Engineer: A tyrosine sits on a strand of our target, the bacterial ATP synthase epsilon chain, with a phenylalanine and a loop proline in the same site.

The target sequence is MQLTLISPQETIFHGEVIKTTIPTEAGVITVLPNHIPLGSIVKPGILSFLPKDKQGNTFIEGTDFLFKEDEIHLSIGNGSLYVDGENLIVFVSGATANPISDIQELEKMKEQLERDIKEIKLQGDIDSIEKSYLSLQKITADLHLKKMRHG

The starting minibinder is MSFEELLEKIFRDDGEIDVDALSEEEVKELFPGAADDFNVDELRKMLQRMLDAFKDHTIPLEELAQIIREMIDSFRQ

This is the structural model for those sequences.
Amino acid sequence: MQLTLISPQETIFHGEVIKTTIPTEAGVITVLPNHIPLGSIVKPGILSFLPKDKQGNTFIEGTDFLFKEDEIHLSIGNGSLYVDGENLIVFVSGATANPISDIQELEKMKEQLERDIKEIKLQGDIDSIEKSYLSLQKITADLHLKKMRHG
Amino acid sequence: MSFEELLEKIFRDDGEIDVDALSEEEVKELFPGAADDFNVDELRKMLQRMLDAFKDHTIPLEELAQIIREMIDSFRQ
């Protein structure tokens, strides 16, 4: 099946995959060929896919992707997906293959954002609270990916 | 103008996609939360990428419009 993973800035990946695992609002799902038509909301977390063929794909050869057990892993932001039996399209706010910050810096960023959320909750602005939690989930995904790369 | 009507302006009779058929104001209408973070040319490229991803699908325009609307809405700043 085809995976098309896109962001506002770029096409992150396009190519044949055996399976794709995606965090959604309904939980983490694994998408296989011949999936029934489905639209879903994507949550920040780790997206993984098993490429069918790594050779000749410029998105794989040109990018510092993390490979673990032949699967590619990315930290992704919020977004949406659409799948029909042959095509999976995933639109995300952003994707990170290799976070620049180290584990200690990401942990400090996470702790600071947790403190900032306490202040934002005092204001009662629902949209600011939701955006802050999406950011927290993205930092948590970045931290997870960084630990996967070093562990 | 409705979201479907905006998308109809992009789809040509020959099946080609022309994101330049929309005015600057019409493009901003499609991305109300993103207009401050991206210029109009970036928004056109975003729209082109989303529509290109569906080019091999046989989806009625009304259904495609709803899917694209939901994807754009999921990406709000």
């Amino acid at each position: 099946m085809q995976l098309t993973l896109i962001s506002p800035q770029e096409t992150i990946f396009h190519g044949e995959v055996i399976k794709t695992t995606i965090p959604t609002e309904a939980g983490v799902i694994t998408v296989l060929p011949n999936h029934i038509p489905l639209g879903s909301i994507v949550k920040p977390g780790i997206l993984s896919f098993l490429p069918k063929d790594k050779q000749g794909n410029t998105f794989i050869e040109g990018t510092d992707f993390l490979f673990k057990e032949d699967e590619i892993h990315l930290s992704i932001g919020n977004g949406s997906l659409y799948v029909d039996g042959e095509n999976l399209i995933v639109f995300v706010s952003g994707a990170t293959a290799n976070p620049i910050s180290d584990i200690q810096e990401l942990e400090k960023m996470k702790e600071q954002l947790e403190r900032d959320i306490k202040e934002i909750k005092l204001q009662g602005d629902i949209d600011s609270i939701e955006k802050s939690y999406l950011s927290l989930q993205k930092i948590t995904a970045d931290l997870h990916l960084k630990k996967m790369r070093h562990g | 103008m409705s979201f479907e009507e905006l998308l109809e302006k992009i789809f040509r009779d020959d099946g080609e996609i022309d994101v330049d058929a929309l005015s600057e104001e019409e493009v901003k209408e499609l991305f109300p939360g993103a207009a401050d973070d991206f210029n109009v040319d970036e928004l056109r490229k975003m729209l082109q990428r989303m529509l290109d991803a569906f080019k091999d699908h046989t989806i009625p325009l009304e259904e495609l419009a709803q899917i694209i609307r939901e994807m754009i809405d999921s990406f709000r700043q």

What lies against that tyrosine?

Analyst: Binder residues F54, H57, I59, I67 and M71 surround it, at target position 82. All structures and binding effects here come from computation, not measurement. Each design is compared with the template, the best so far.

Engineer: What do the binder substitutions M46S, H57V and E70Q do?

Analyst: Predicted binding is essentially unchanged, so the template stays. S46 still touches target P8, and Q70 only grazes the target. Valine keeps the loop's contact with target N87 but loses histidine's contacts with Y82 and I89 and its hydrogen bond to D84.

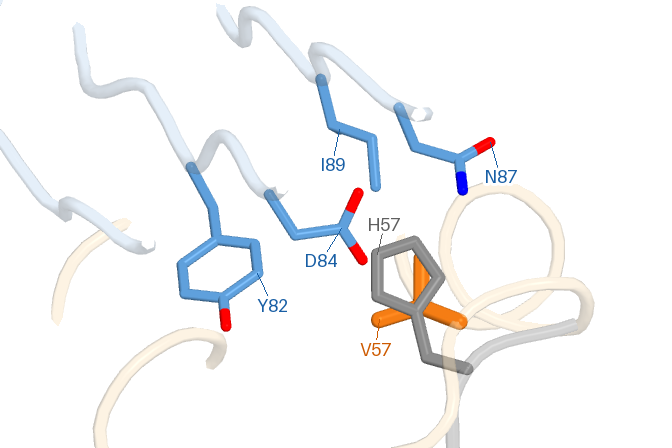
H57V, with the old side chain gray, the new one orange, and target Y82, D84, N87 and I89 blue. The close-ups each come from a single predicted structure, whose polar contacts are dashed; the text counts only contacts that most of the models share.

Engineer: And M50S with S74L?

Analyst: The predicted effect is strongly negative, with no reliable bound arrangement. In the template, M50 lies against target F91, while S74 sits against G79 and hydrogen-bonds to S80. Shrinking a nonpolar contact or crowding the serine's spot could each be responsible.

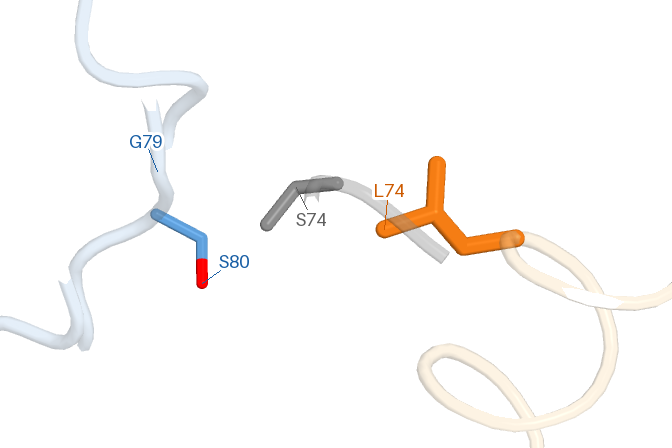
S74L overlaid on the template's pose, beside target G79 and S80.

Engineer: T58P?

Analyst: It makes little difference to predicted binding and is not kept. Neither side chain at this loop position makes lasting contact with the target.

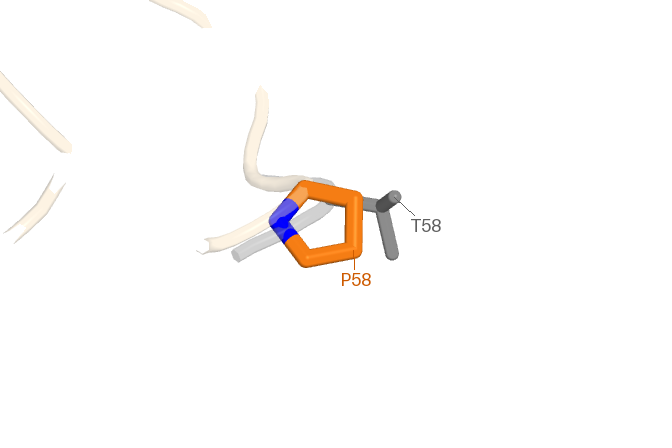
T58P, with no target residue near enough to draw.

Engineer: What about E8K in the binder's first helix?

Analyst: The predicted effect is neutral, and the template stands. Neither residue engages the target. Elsewhere, binder H57 loses its bond to D84 and I59 its contact with Y82, at no evident cost.

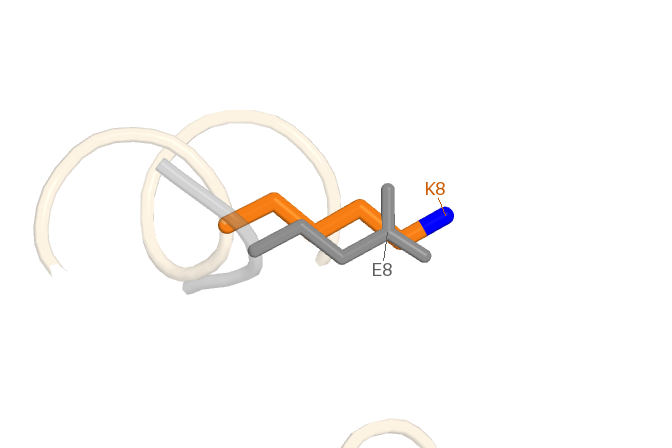
E8K, with no target residue within drawing range.

Engineer: I59R, E63A and S74F?

Analyst: They are predicted to impair binding severely, leaving no trustworthy pose. I59 normally rests on target Y82, which E63 only brushes. Both bulky replacements of S74 accompany a collapse, suggesting little room beside target G79, though neither is tested alone.

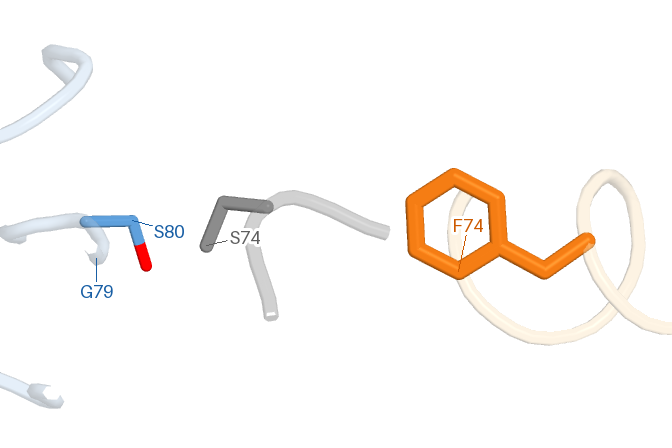
S74F superimposed on the template's pose, near target G79 and S80.

Engineer: How do F38M and I59L fare?

Analyst: Predicted binding is stronger, and this becomes the template. Methionine takes over phenylalanine's contact with target P8, leucine only skims Y82, and the bond from binder H57 to D84 disappears. These contacts don't explain the gain.

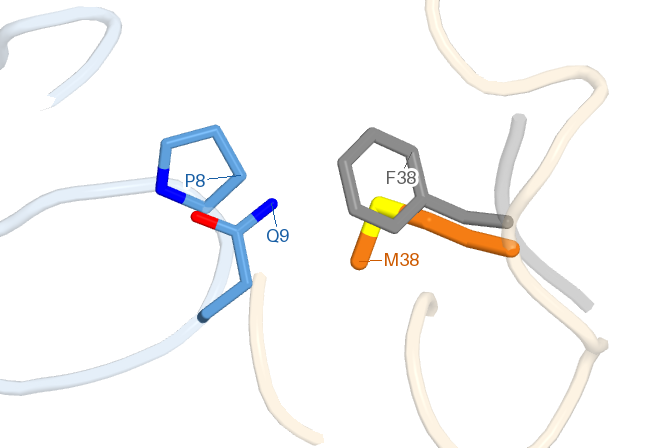
F38M beside target P8 and Q9.

Engineer: M38F, A53P and F54V?

Analyst: The combination is expected to reduce affinity sharply, and no dependable complex emerges. F38 merely restores the starting residue near target P8, so I suspect the other substitutions. Proline can disrupt the third helix where A53 meets target I89, and valine lacks the reach of F54 across Y82 and I89.

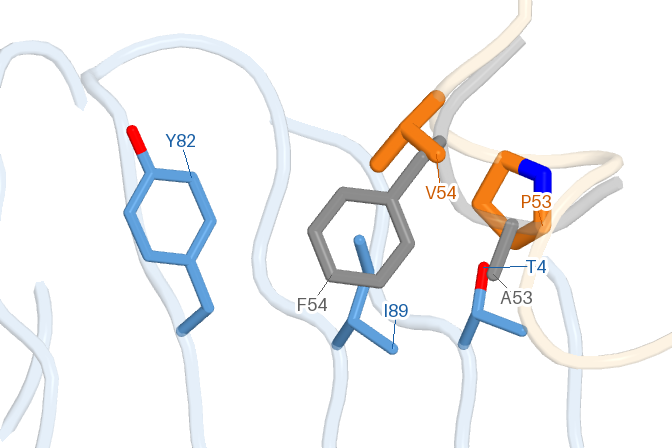
A53P and F54V near target T4, Y82 and I89.

Engineer: M38R, R49M and M71I?

Analyst: Predicted binding is far weaker, and the binder's placement is uncertain. Arginine puts a charge at the contact with target P8. R49M removes hydrogen bonds to the backbone of P8 and Q9, and M71I shortens a side chain spanning S80, L81, Y82 and F91. The blame can't be divided.

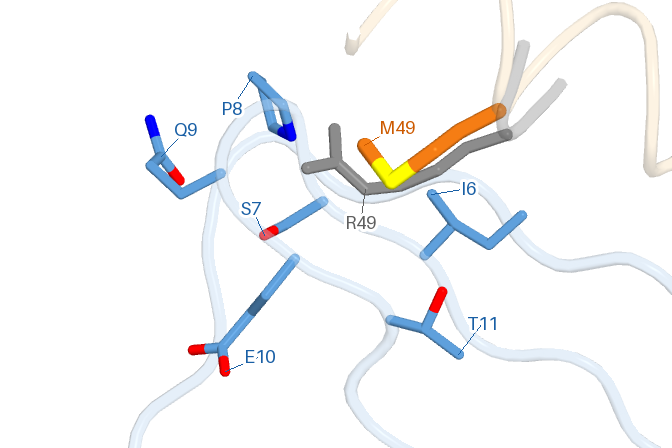
R49M beside the target stretch from I6 to T11.

Engineer: What does R49I do alone?

Analyst: It is predicted to improve binding and enters the template. Isoleucine gives up arginine's backbone hydrogen bonds, keeps contact with target Q9 and E10, and adds I6. Binder K45 now hydrogen-bonds to the Q9 backbone, while M38 leaves P8. Nonpolar packing against I6 plausibly outweighs the lost bonds, so their loss alone probably doesn't explain the previous design.

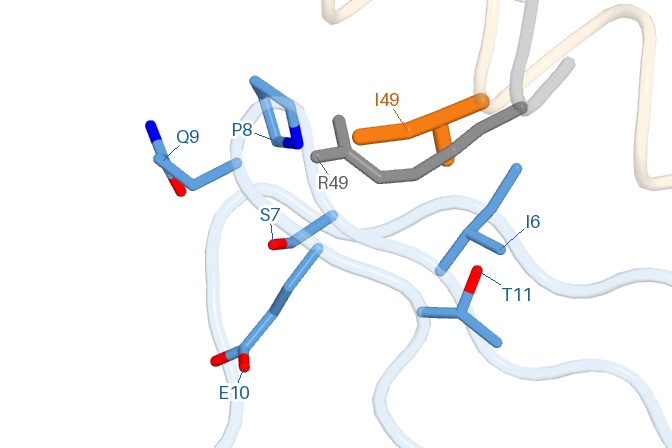
R49I alongside target I6, P8, Q9 and E10.

Engineer: And E8K on this template?

Analyst: Expected affinity hardly moves, so E8 stays. The position remains outside the interface with either charge.

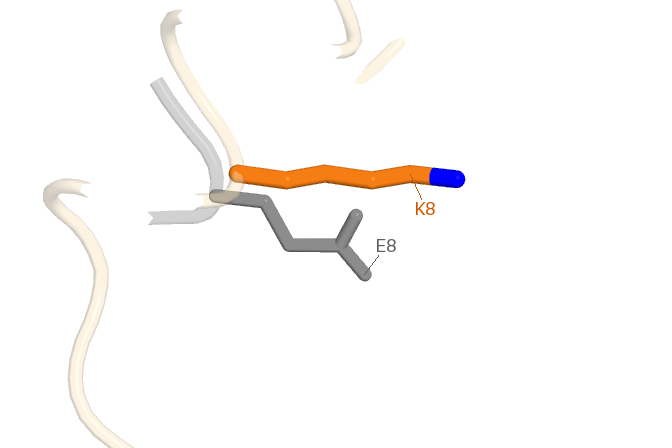
E8K, with no target residue close enough to show.

Engineer: K45R, M46L and I67K?

Analyst: Their predicted effect is heavily negative, with no credible docking. They alter the bond from K45 to target Q9, the fit of M46 against P8 and F91, and the contact of I67 with Y82. Lysine may be costly in that nonpolar cluster, but nothing isolates it.

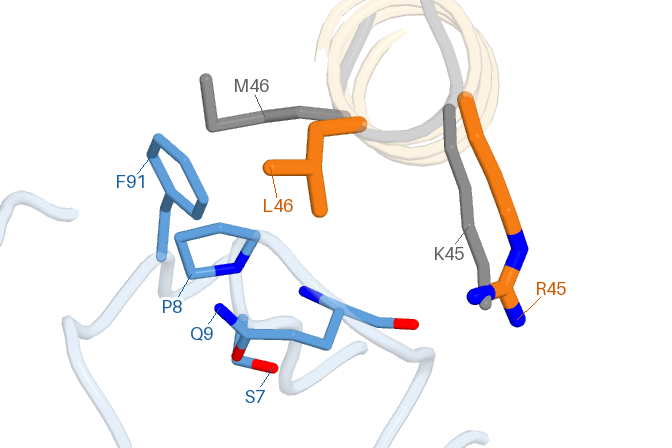
M46L and K45R laid onto the template's pose, near target S7, P8, Q9 and F91.

Engineer: M46I, I49K and M71F?

Analyst: Predicted binding is much weaker, and the pose is unresolved. Lysine returns a charge to the position beside target I6. Both replaced methionines touch F91, and M71 also reaches Y82 and I89. Branched or aromatic side chains may follow that surface less well than flexible methionine.

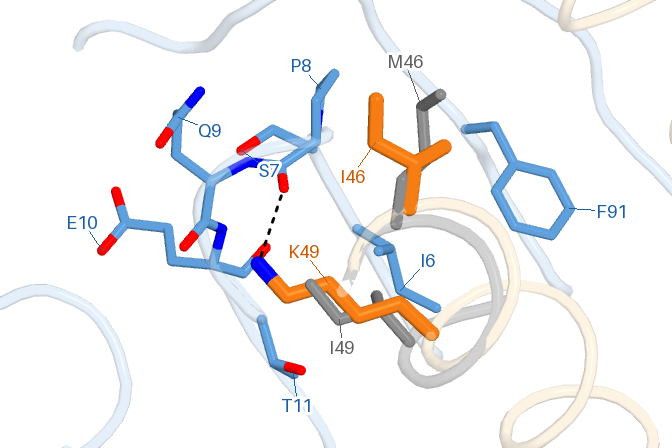
I49K and M46I near target I6, P8, Q9, E10 and F91.

Engineer: M46S by itself?

Analyst: It is predicted to impair binding greatly, and no convincing pose remains. Serine is presumably too short to bridge target P8 and F91 as M46 does here. The first design tolerates it, but with different accompanying substitutions and a template whose M46 touches only P8, so the cost seems to depend on context.

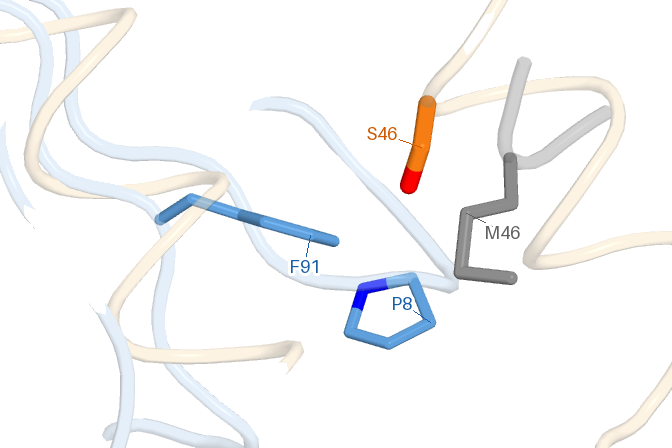
M46S placed on the template's pose, beside target P8 and F91.

Engineer: H57V, L59I and I67V?

Analyst: The predicted effect is positive, giving a new template. Position 57 trades target I89 for N87, the restored I59 settles against Y82, and the smaller V67 keeps its own Y82 contact. Binder M71 loses touch with S80. A snugger fit around the tyrosine may help, though no single substitution can take the credit.

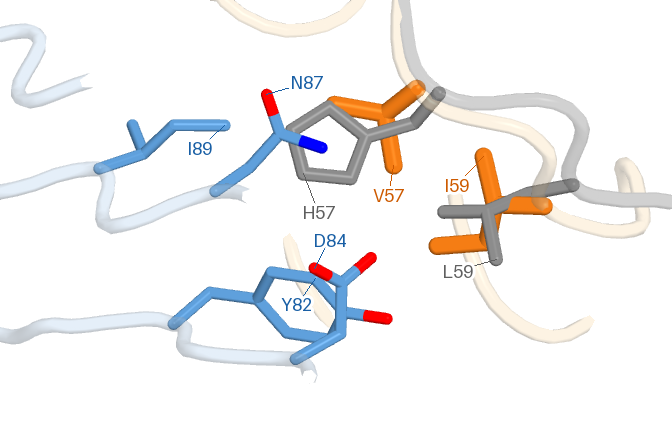
H57V and L59I near target Y82, D84, N87 and I89.

Engineer: L7I, D13E and K28R?

Analyst: They are expected to enhance affinity, and all join the template. None of these positions holds a contact with the target, before or after. Elsewhere, binder R76 gains a salt bridge to target E130, and S74 loses its hydrogen bond to S80. The effect is presumably indirect, by a route the contacts don't reveal.

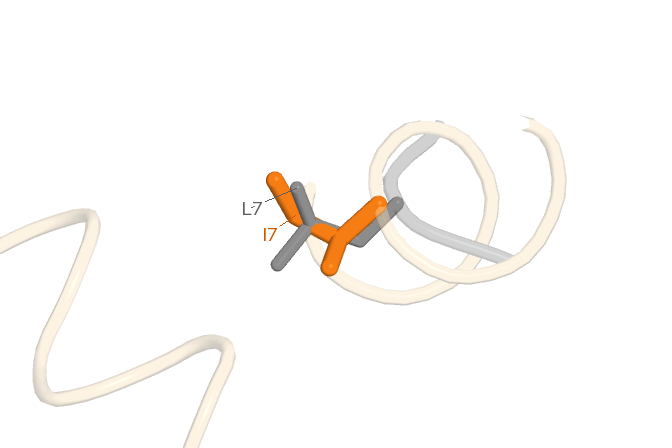
L7I, with no target residue in drawing distance.

Engineer: D14N, D36V and M46S?

Analyst: Predicted binding is far weaker, and the binder shifts. The loop positions 14 and 36 stay off the interface. S46 keeps target P8 but loses F91, while binder A53 leaves I6 and I59 leaves Y82. Given its result alone, M46S is the likeliest cause.

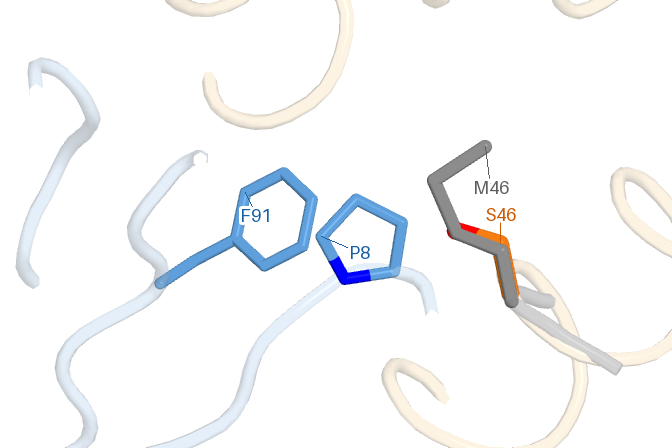
M46S next to target P8 and F91.

Engineer: M46L with E70D?

Analyst: The pair is expected to reduce affinity, so the template holds. Leucine still meets target P8 and F91, and aspartate, like glutamate, only grazes S80. The contacts offer no explanation, though leucine's branching may alter the fit.

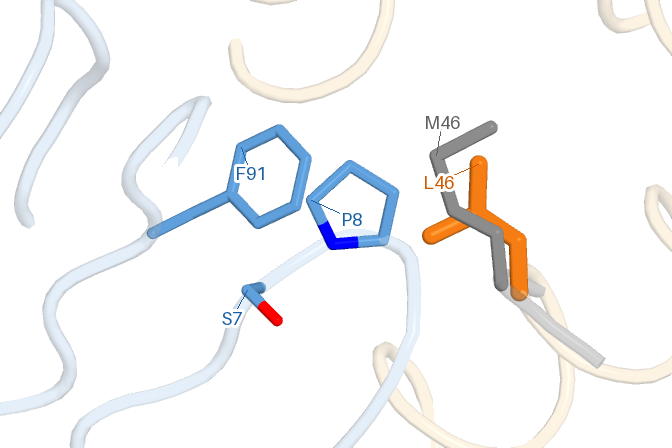
M46L beside target S7, P8 and F91.

Engineer: Which design is best overall?

Analyst: The one carrying L7I, D13E, K28R, F38M, R49I, H57V and I67V, with I59 restored. Its predicted binding is much stronger than the starting design's, and its modelled interface is confident.

Its sequence is MSFEELIEKIFREDGEIDVDALSEEEVRELFPGAADDMNVDELRKMLQIMLDAFKDVTIPLEELAQVIREMIDSFRQ

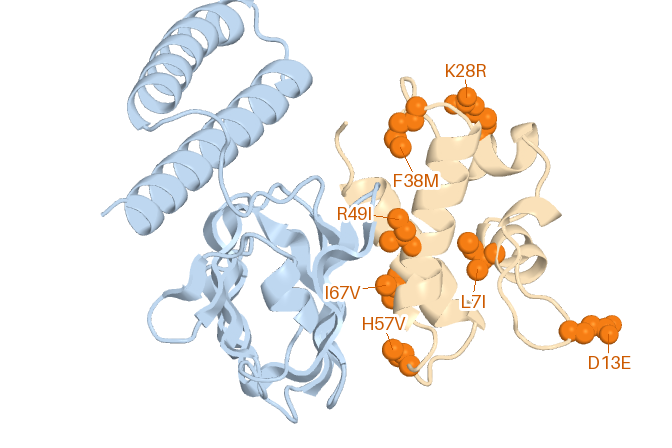
The final complex, with the target pale blue, the binder pale orange and side chains differing from the start as orange spheres.

Engineer: What does this target want from a binder?

Analyst: The predictions favor nonpolar cover for its strands and the adjoining proline. Binder M46, M50, M71 and F75 gather on target F91, with M46 and F75 also meeting P8. F54, I59 and V67 surround Y82, and V57 touches N87. Isoleucine is preferred to arginine at binder position 49, beside target I6, and small A53 fits against I6 and I89.

Polar contacts complete the site: binder K45 bonds to the backbone of target Q9, the backbone of S74 bonds to N78, and R76 pairs with E130.

The predictions argue most directly against serine at binder position 46 once it bridges P8 and F91. Evidence from combined substitutions also discourages bulk at 74, proline at 53, shrinking M50 or F54, replacing M71, and charges at 59 or 67 beside the target's tyrosine.